Mutations in an antibody Fv against a DUF1033 protein

The target is a DUF1033 domain-containing protein from Bacillales. Its binding site spans loops, helices and strands, and combines aromatic side chains with many acidic ones.

Target sequence: MYTIIYMKADYEPWWKFEGWEAFIQTNETFETEEQFESALQTKLQHFRLTYDNEETKEGGFWAFWSEDESVFCEACDDDVQIYHGIIALKSEK

Starting antibody Fv, heavy and light variable domains: VH: EVQLVQSGAEVKKPGSSVKVSCKASGYTFTRYSMHWVRQAPGQGLEWIGEILQRFGHTKYNQKFKDRATLTVDKSTSTAYMELSSLRSEDTAVYYCARSNYATLYTAFDVWGQGTLVTVSS VL: DIQMTQSPSSVSASVGDRVTITCKASQSIYNYLAWYQQKPGKSPKLLIYKAGTLASGVPSRFSDSGSGTDFTLTISSLQPEDFATYFCQQDGESPYTFGGGTKVEIK

The predicted pose of the binder on its target:
């Protein structure tokens, strides 16, 4: 089984801090590697056109952001960068 | 000068708790996280967990998740690790260590001096 | 959890020797590997991260090679200050795990 997760949080997707699952926006599953790879490349292409910045981590992680997408965090008394994270998972289930 | 200075050695009885402090100086918190790592006498290193200093996000090694609590006091630039329900096998030197949150890897570039926690009756 | 198997557990060497330490991960960690040096009574010190990047102030006699599961730390010409215990660490997936250590001793 193959999975593509999109999440939106104030940190990159590879950190997976406690409670990160609450920030998942979409969770898409695929039966074949061909379907999965096609969907992944399409989603990455769309995000590259949408956001100015990208960072990747080996193991199926991408972070996208625009500098102007920050929100004030009252608990932090500070602005936080919003990240759009993509996680690609291959599972032997 | 970047420094992490930890609280002094502690002797504890089984079943009690310990709270180790780690005071940071010489750098800003905006792009760093704090990690806790322990080393039993004559043994290797074991990662306990991390806290992102700026926002308080935490991640724990599953082994410690029910007993460890990581916190930060931003006003004093101090990180804390509390370990409850202590056992004799928790006897170790406990280190705080920072990593640059802005990078792709979790290498620990600055370490505290270590705090010996001894658990015995 | 990713297990890190480090070998040898100790090595006896002379100043000027080439020393090689290996580290094997139980699954691919890509290039997310770091090496630390620890002297008795001291905290670990970062030597190398991202499998091949020297930390600031670390002499060029330290290098590593490998990717995926098999990694090697090399000290090309051992100096007196290099007698210590060396640990590898994977930092690609929590819990971040360490090798058991390699003690480099004077012959």
């Amino acid at each position: 089984m193959y999975t593509i997760i999109y999440m939106k949080a104030d940190y990159e997707p590879w950190w997976k801090f406690e409670g990160w699952e609450a920030f998942i926006q979409t969770n898409e599953t695929f039966e074949t590697e061909e379907q999965f790879e096609s969907a992944l490349q399409t989603k990455l292409q769309h995000f590259r056109l949408t956001y100015d910045n990208e960072e990747t981590k080996e193991g199926g992680f991408w972070a996208f952001w625009s500098e102007d997408e920050s929100v004030f965090c009252e608990a932090c008394d500070d602005d936080v960068q919003i990240y759009h994270g993509i996680i690609a998972l291959k599972s032997e289930k | 000068e970047v420094q992490l200075v930890q609280s002094g050695a502690e002797v504890k009885k089984p079943g009690s708790s310990v709270k180790v402090s780690c005071k940071a100086s010489g750098y800003t918190f905006t792009r760093y996280s704090m990690h806790w790592v322990r080393q039993a006498p004559g043994q290797g290193l074991e990662w306990i967990g991390e806290i992102l200093q700026r926002f308080g996000h935490t991640k724990y090694n599953q082994k410690f998740k029910d007993r460890a609590t990581l916190t930060v006091d931003k006003s004093t630039s101090t990180a804390y690790m509390e370990l409850s329900s202590l056992r004799s096998e928790d006897t170790a030197v406990y280190y705080c260590a920072r990593s640059n949150y802005a990078t792709l890897y979790t290498a620990f570039d600055v370490w505290g001096q270590g705090t010996l926690v001894t658990v015995s009756s | 959890d990713i297990q890190m198997t480090q070998s040898p557990s100790s090595v006896s060497a002379s100043v000027g020797d080439r020393v090689t330490i290996t580290c094997k991960a139980s699954q691919s960690i890509y290039n997310y590997l770091a090496w630390y040096q620890q002297k008795p009574g001291k905290s670990p010190k970062l030597l190398i991260y991202k499998a091949g990047t020297l930390a600031s102030g670390v002499p060029s006699r330290f290098s590593d090679s490998g990717s995926g599961t098999d990694f090697t730390l090399t000290i090309s010409s051992l100096q007196p200050e290099d007698f210590a215990t060396y640990f590898c660490q994977q930092d690609g997936e929590s819990p971040y795990t360490f090798g058991g250590g390699t003690k480099v001793e004077i012959k």

Nothing here is measured: all structures and outcomes are computed predictions. Numbering is sequential along each chain. Binder residues are always marked heavy or light, and all others belong to the target. Each variant is made from the running best, initially the starting design.

Heavy Leu104, in CDR-H3, rests against target Trp14 and Glu55. Does changing heavy leucine 104 to tyrosine give a stronger predicted binder than the running best?

Result: No, an equivalent one, and leucine stays. Tyrosine touches the same residues, while heavy Lys59 gains a hydrogen bond to the Trp15 backbone. The larger side chain appears to add little.

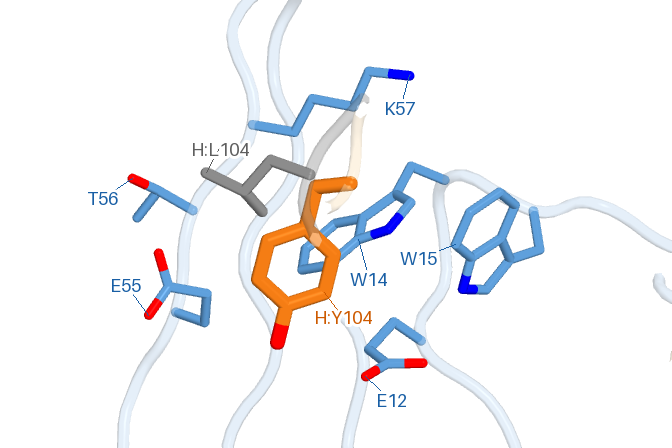
Heavy leucine 104 to tyrosine near target Trp14 and Glu55, with the old side chain gray, the new one orange and target residues blue. Here and below, any dashes link polar atoms that lie close in one sampled model; the text follows the consensus of the predictions, so the two can differ.

Heavy Thr58, in CDR-H2, makes a backbone-to-backbone hydrogen bond with Glu18, and light Tyr30, in CDR-L1, lies against Glu58 and Gly59. Does heavy threonine 58 to histidine with light tyrosine 30 to aspartate improve predicted binding?

Result: No, it is a large regression and is dropped. The variant cannot be placed reliably on the target. Aspartate might be repelled by Glu58, but this pair alone cannot assign blame.

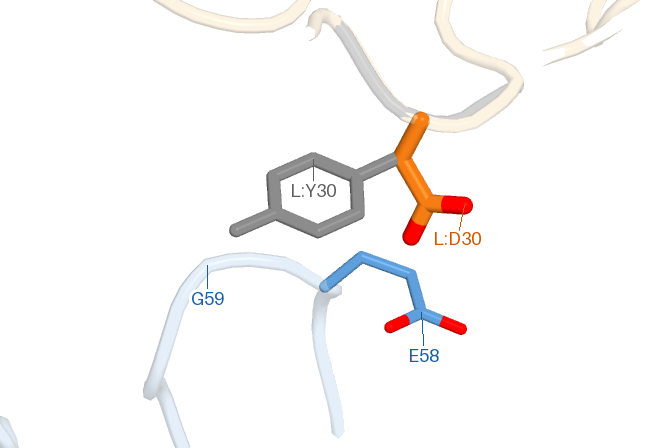
Light tyrosine 30 to aspartate, overlaid on the earlier pose beside target Glu58 and Gly59.

The same positions, facing Glu18 and the Glu58 loop, now take opposite charges. Does heavy threonine 58 to aspartate with light tyrosine 30 to arginine weaken or strengthen the modelled grip?

Result: It weakens it greatly, and neither mutation is kept. No dependable binding arrangement emerges. An acid near Glu18 and the loss of the tyrosine ring are both plausible causes.

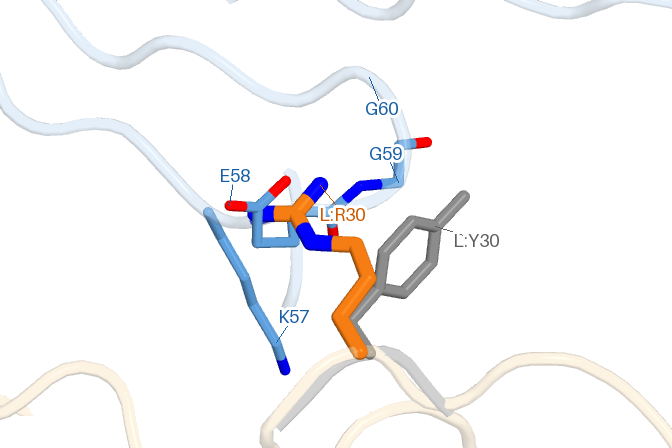
Light tyrosine 30 to arginine, overlaid on the earlier pose near target Lys57, Glu58 and Gly59.

Heavy Leu104 offers Trp14 and Glu55 only a nonpolar surface. Which label fits the predicted effect of heavy leucine 104 to lysine: beneficial, detrimental or neutral?

Result: Beneficial, by a wide margin, and this becomes the running best. Lysine lies against Trp14 and Lys57, forms a salt bridge with Glu55 and hydrogen-bonds to the Thr56 backbone. Heavy Lys59 gains a bond to the Trp15 backbone, and light Tyr32 switches its hydrogen bond from the backbone of Glu58 to the side chain. Lysine probably suits this spot because its carbon chain preserves packing while its charged tip satisfies polar partners.

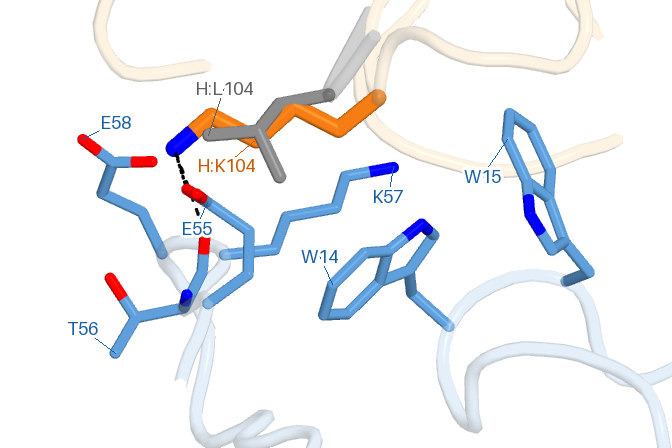
Heavy leucine 104 to lysine among target Trp14, Glu55, Thr56 and Lys57.

Heavy Arg54, in CDR-H2, forms a salt bridge with Asp78 and a hydrogen bond to the Asp79 backbone. Following heavy arginine 54 to isoleucine, how does predicted binding compare with the running best?

Result: It is comparable, and arginine stays. Isoleucine settles against Cys76 and heavy Phe55 reaches Asp10, while heavy Lys59 and heavy Tyr60 lose hydrogen bonds to Lys16 and Glu18. Either arginine's polar contacts are worth little or the new packing offsets their loss.

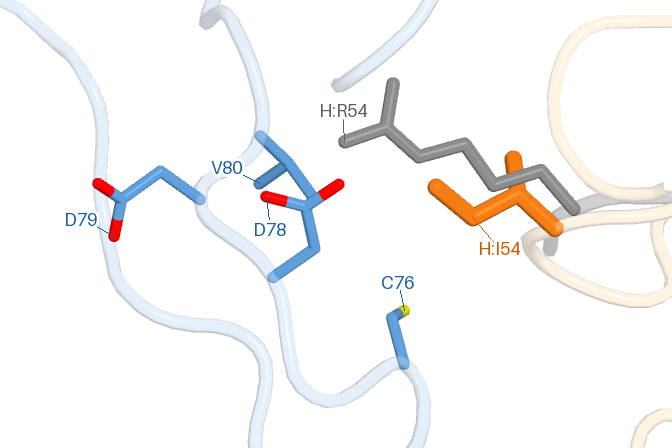
Heavy arginine 54 to isoleucine near target Cys76, Asp78 and Asp79.

In CDR-H3, heavy Thr106 only grazes Trp15, and heavy Ala107 has no consistent target contact. Is the variant with heavy threonine 106 to valine and heavy alanine 107 to tyrosine a stronger predicted binder?

Result: Yes, stronger, and both mutations are carried forward. Valine packs against Trp15, the tyrosine finds no lasting partner, and heavy Lys59 loses its bond to the Trp15 backbone. Replacing a hydroxyl with a methyl beside tryptophan plausibly helps, but the tyrosine could act by shaping the loop, so credit belongs to the pair.

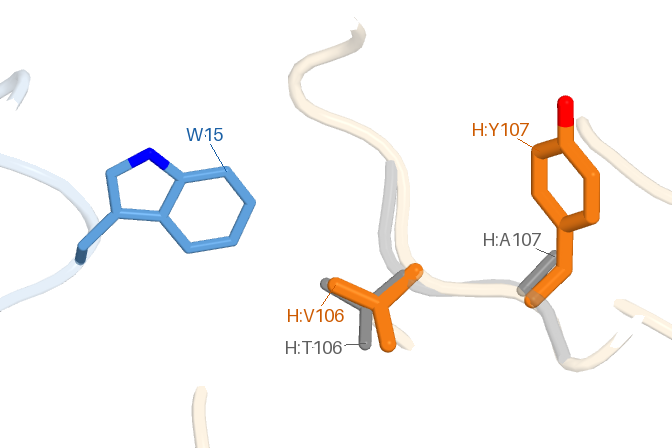
Heavy threonine 106 to valine and heavy alanine 107 to tyrosine, with target Trp15.

Heavy Lys104 bonds with Glu55 and Thr56 and touches Trp14 and Lys57. Light Gly92, in CDR-L3, hydrogen-bonds to Lys57 through its backbone. Does heavy lysine 104 to alanine with light glycine 92 to tryptophan represent a predicted improvement?

Result: No, a regression, and both are discarded. Alanine still touches Trp14 and Lys57 but loses the polar bonds. Tryptophan keeps the backbone bond and adds packing from Lys57 to Gly59. Losing lysine's charged tip is the likely cost, although the tryptophan's own effect is not isolated.

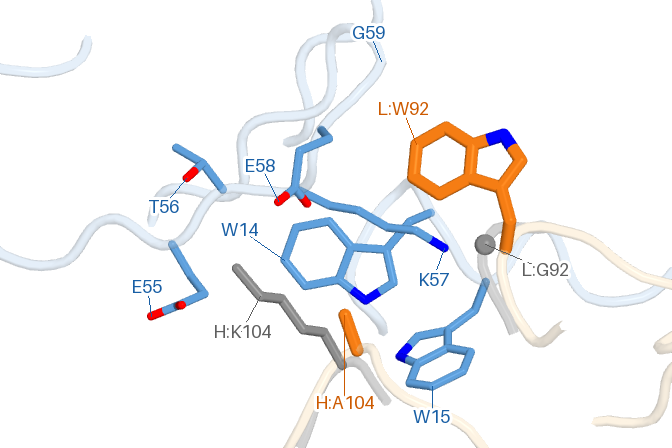
Heavy lysine 104 to alanine and light glycine 92 to tryptophan near target Trp14, Glu55, Lys57 and Glu58.

Heavy Arg54 still pairs with Asp78 and the Asp79 backbone. Does heavy arginine 54 to tryptophan weaken or strengthen the predicted grip?

Result: Neither, it is essentially unchanged, and the running best stands. Tryptophan leans on Cys76 and hydrogen-bonds to its backbone. With charged, aliphatic and aromatic residues faring alike, this position seems permissive.

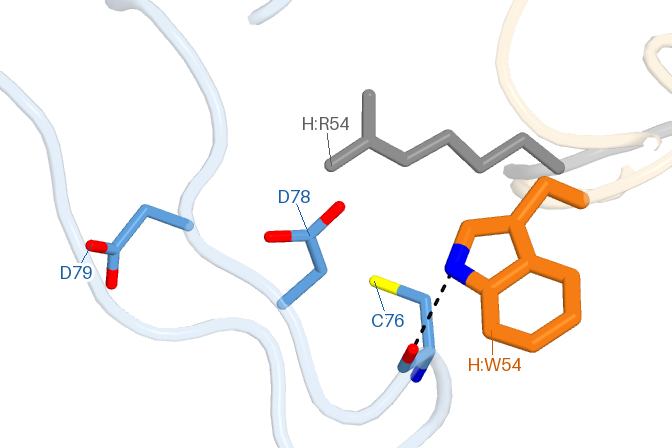
Heavy arginine 54 to tryptophan beside target Cys76, Asp78 and Asp79.

Heavy Thr58 holds Glu18 backbone to backbone. Is heavy threonine 58 to histidine, on its own, predicted to be beneficial, detrimental or neutral?

Result: Neutral, so threonine remains. Histidine keeps the backbone bond, which probably explains the tolerance, and lies against Glu18. Heavy Tyr60 loses its Glu18 contacts, and heavy Lys59 regains its bond to Trp15. This points to the aspartate at light position 30 as the problem in the earlier pair, although the running best has since changed.

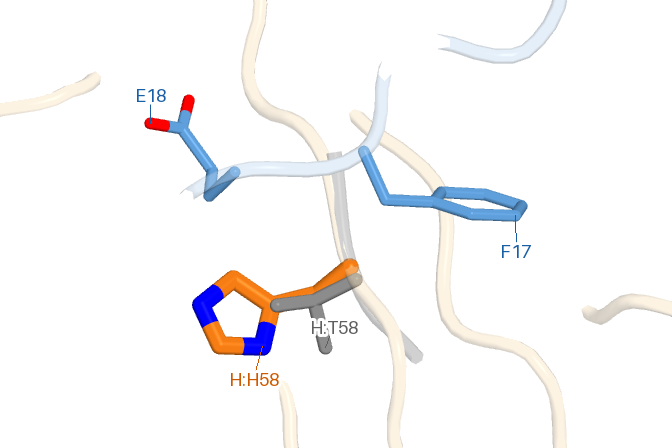
Heavy threonine 58 to histidine beside target Phe17 and Glu18.

Heavy Lys59, in CDR-H2, lies along Lys16 and Phe17 and hydrogen-bonds to the Lys16 backbone, while light Tyr30 rests on Glu58. Following heavy lysine 59 to histidine and light tyrosine 30 to arginine, how does the binder compare with the running best?

Result: It is predicted to bind far worse and is set aside. Its placement is too uncertain for contacts to be read, and either mutation could be responsible.

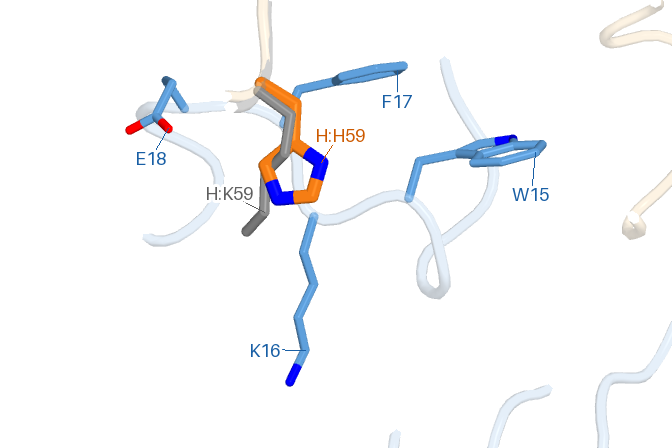
Heavy lysine 59 to histidine, overlaid on the earlier pose near target Lys16 and Phe17.

Light Tyr30 sets its ring against the acidic Glu58. Does light tyrosine 30 to lysine alone give a stronger predicted binder?

Result: No, a much weaker one, with no reliable fit to the target, so tyrosine stays. A nearby acid does not guarantee that a positive charge helps. Every variant with a charged residue here fares badly, suggesting that the ring matters for packing or loop shape.

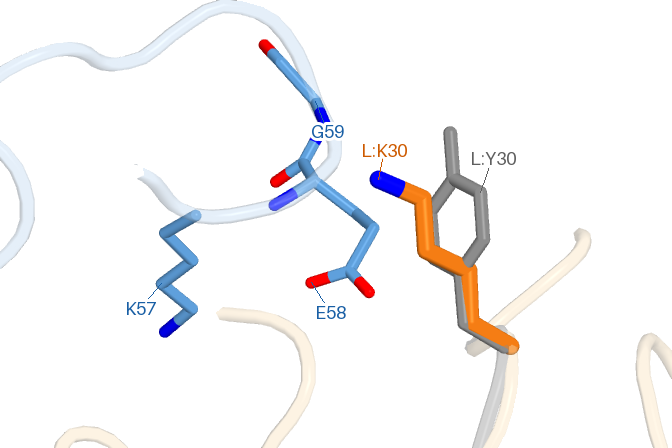
Light tyrosine 30 to lysine, overlaid on the earlier pose near target Lys57, Glu58 and Gly59.

Heavy Leu52, in CDR-H2, touches Phe17. Light Tyr32, in CDR-L1, lies against Lys57 and Glu58 and hydrogen-bonds to the latter. Does heavy leucine 52 to alanine with light tyrosine 32 to tryptophan improve computed binding?

Result: No, it is a large regression and is not kept. Both new residues retain their partners, and heavy Arg54, heavy Lys59 and heavy Lys104 even gain contacts, so the contacts do not explain the loss. Thinner coverage of Phe17 or an awkward fit of the larger ring is possible.

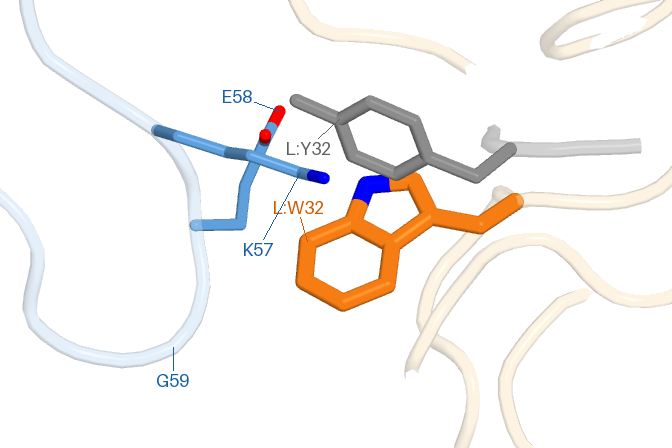
Light tyrosine 32 to tryptophan beside target Lys57, Glu58 and Gly59.

Heavy Arg31, in CDR-H1, makes no sustained contact with the target. Does heavy arginine 31 to asparagine weaken or strengthen the expected grip?

Result: Neither, and arginine is retained. Asparagine also stays out of contact, which likely explains the indifference. Heavy Lys104 gains a salt bridge with Glu58, without evident benefit.

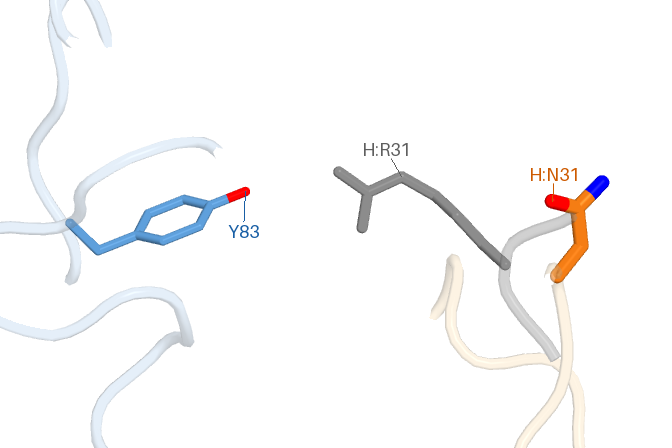
Heavy arginine 31 to asparagine, with target Tyr83.

Heavy Lys59 contacts Lys16 and Phe17 and donates a hydrogen bond to the Lys16 backbone. Which prediction fits heavy lysine 59 to tryptophan: beneficial, detrimental or neutral?

Result: Strongly detrimental, and lysine stays. No trustworthy complex emerges. The site may need a slender, flexible side chain with a charged tip, an inference that also fits the earlier pair containing histidine here.

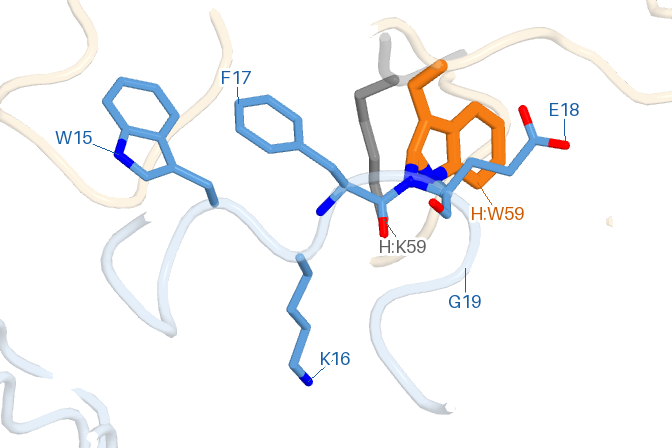
Heavy lysine 59 to tryptophan, overlaid on the earlier pose near target Trp15, Lys16 and Phe17.

Heavy Phe55, in CDR-H2, sits against Cys76 and Val80. Following heavy phenylalanine 55 to serine, how does the binder compare with the running best?

Result: It is predicted to bind better and becomes the running best. Serine only brushes Cys73, Ala75 and Cys76, while heavy Arg54 now rests on Cys76. The contacts alone do not account for the gain, though removing the ring may let the loop settle more comfortably.

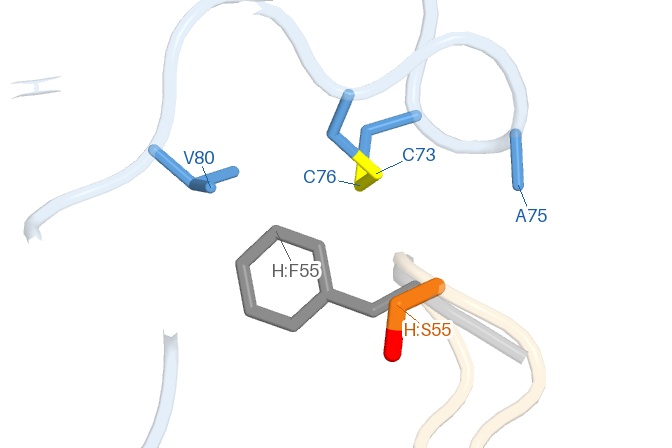
Heavy phenylalanine 55 to serine near target Cys73, Ala75, Cys76 and Val80.

Heavy His57, in CDR-H2, hydrogen-bonds to Asp10 and nestles against Tyr11 and Phe17. Is the heavy histidine 57 to tyrosine variant a stronger predicted binder?

Result: No, it is far weaker, and histidine is kept. Tyrosine preserves those contacts and adds packing against Asp10, but hydrogen bonds vanish between heavy Tyr60 and Glu18, heavy Lys74 and Cys76, and light Gly92 and Lys57. Such scattered losses suggest that the longer side chain shifts the whole binder.

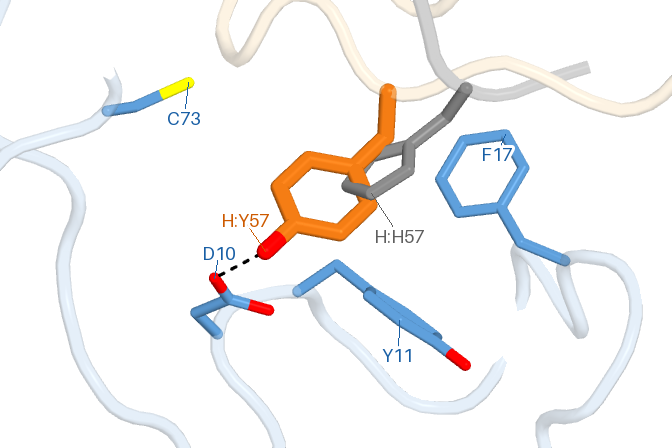
Heavy histidine 57 to tyrosine among target Asp10, Tyr11 and Phe17.

Light Tyr32 spans Lys57 and Glu58, with a hydrogen bond to Glu58. Does light tyrosine 32 to arginine represent an improvement in predicted binding?

Result: No, a large regression, and tyrosine remains. Arginine forms a salt bridge with Glu58 but brings its positive charge against Lys57. Among other shifts, heavy Lys104 loses contact with Lys57, and heavy Lys59 moves its hydrogen bond from Lys16 to Trp15. Repulsion and the missing ring probably outweigh the new bridge.

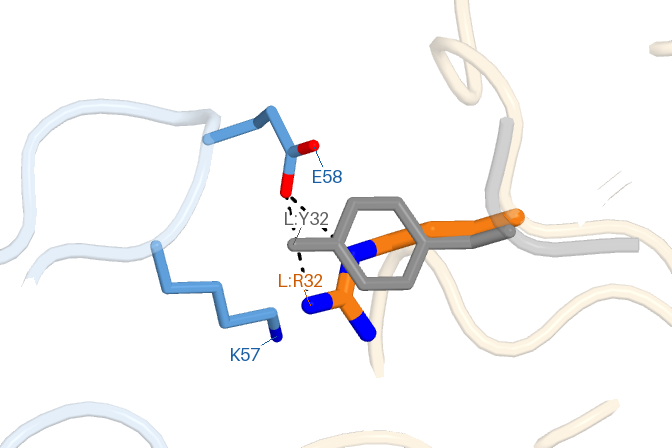
Light tyrosine 32 to arginine beside target Lys57 and Glu58.

The best design overall carries four heavy-chain mutations: phenylalanine 55 to serine, leucine 104 to lysine, threonine 106 to valine and alanine 107 to tyrosine. It is predicted to bind far better than the start, and its interface is modelled with confidence.

Final sequence: VH: EVQLVQSGAEVKKPGSSVKVSCKASGYTFTRYSMHWVRQAPGQGLEWIGEILQRSGHTKYNQKFKDRATLTVDKSTSTAYMELSSLRSEDTAVYYCARSNYATKYVYFDVWGQGTLVTVSS VL: DIQMTQSPSSVSASVGDRVTITCKASQSIYNYLAWYQQKPGKSPKLLIYKAGTLASGVPSRFSDSGSGTDFTLTISSLQPEDFATYFCQQDGESPYTFGGGTKVEIK

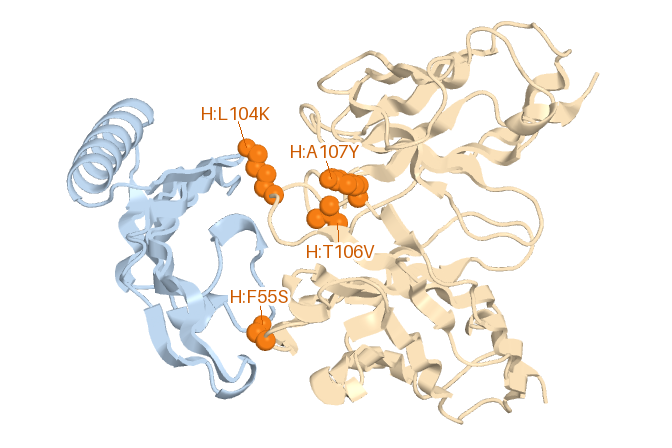
The whole final complex, with the target pale blue, the binder pale orange and the side chains that differ from the start as orange spheres.

Against this target, the predictions most clearly favor lysine at heavy position 104, where it packs beside Trp14 and reaches Glu55 and the Thr56 backbone. They also favor heavy Val106 against Trp15, tested only together with heavy Tyr107, and a small serine over phenylalanine at heavy position 55.

Around target Phe17, the predictions favor keeping the compact heavy His57 and the flexible heavy Lys59, and more tentatively heavy Leu52. Along Lys57 and Glu58, they favor the uncharged rings of light Tyr30 and light Tyr32. Heavy positions 31 and 54 tolerate the replacements tried, and heavy position 58 accepts histidine. The changes to avoid are larger rings at heavy positions 57 and 59 and charges in place of the two light-chain tyrosines, even where a neighboring acid seems to invite a salt bridge.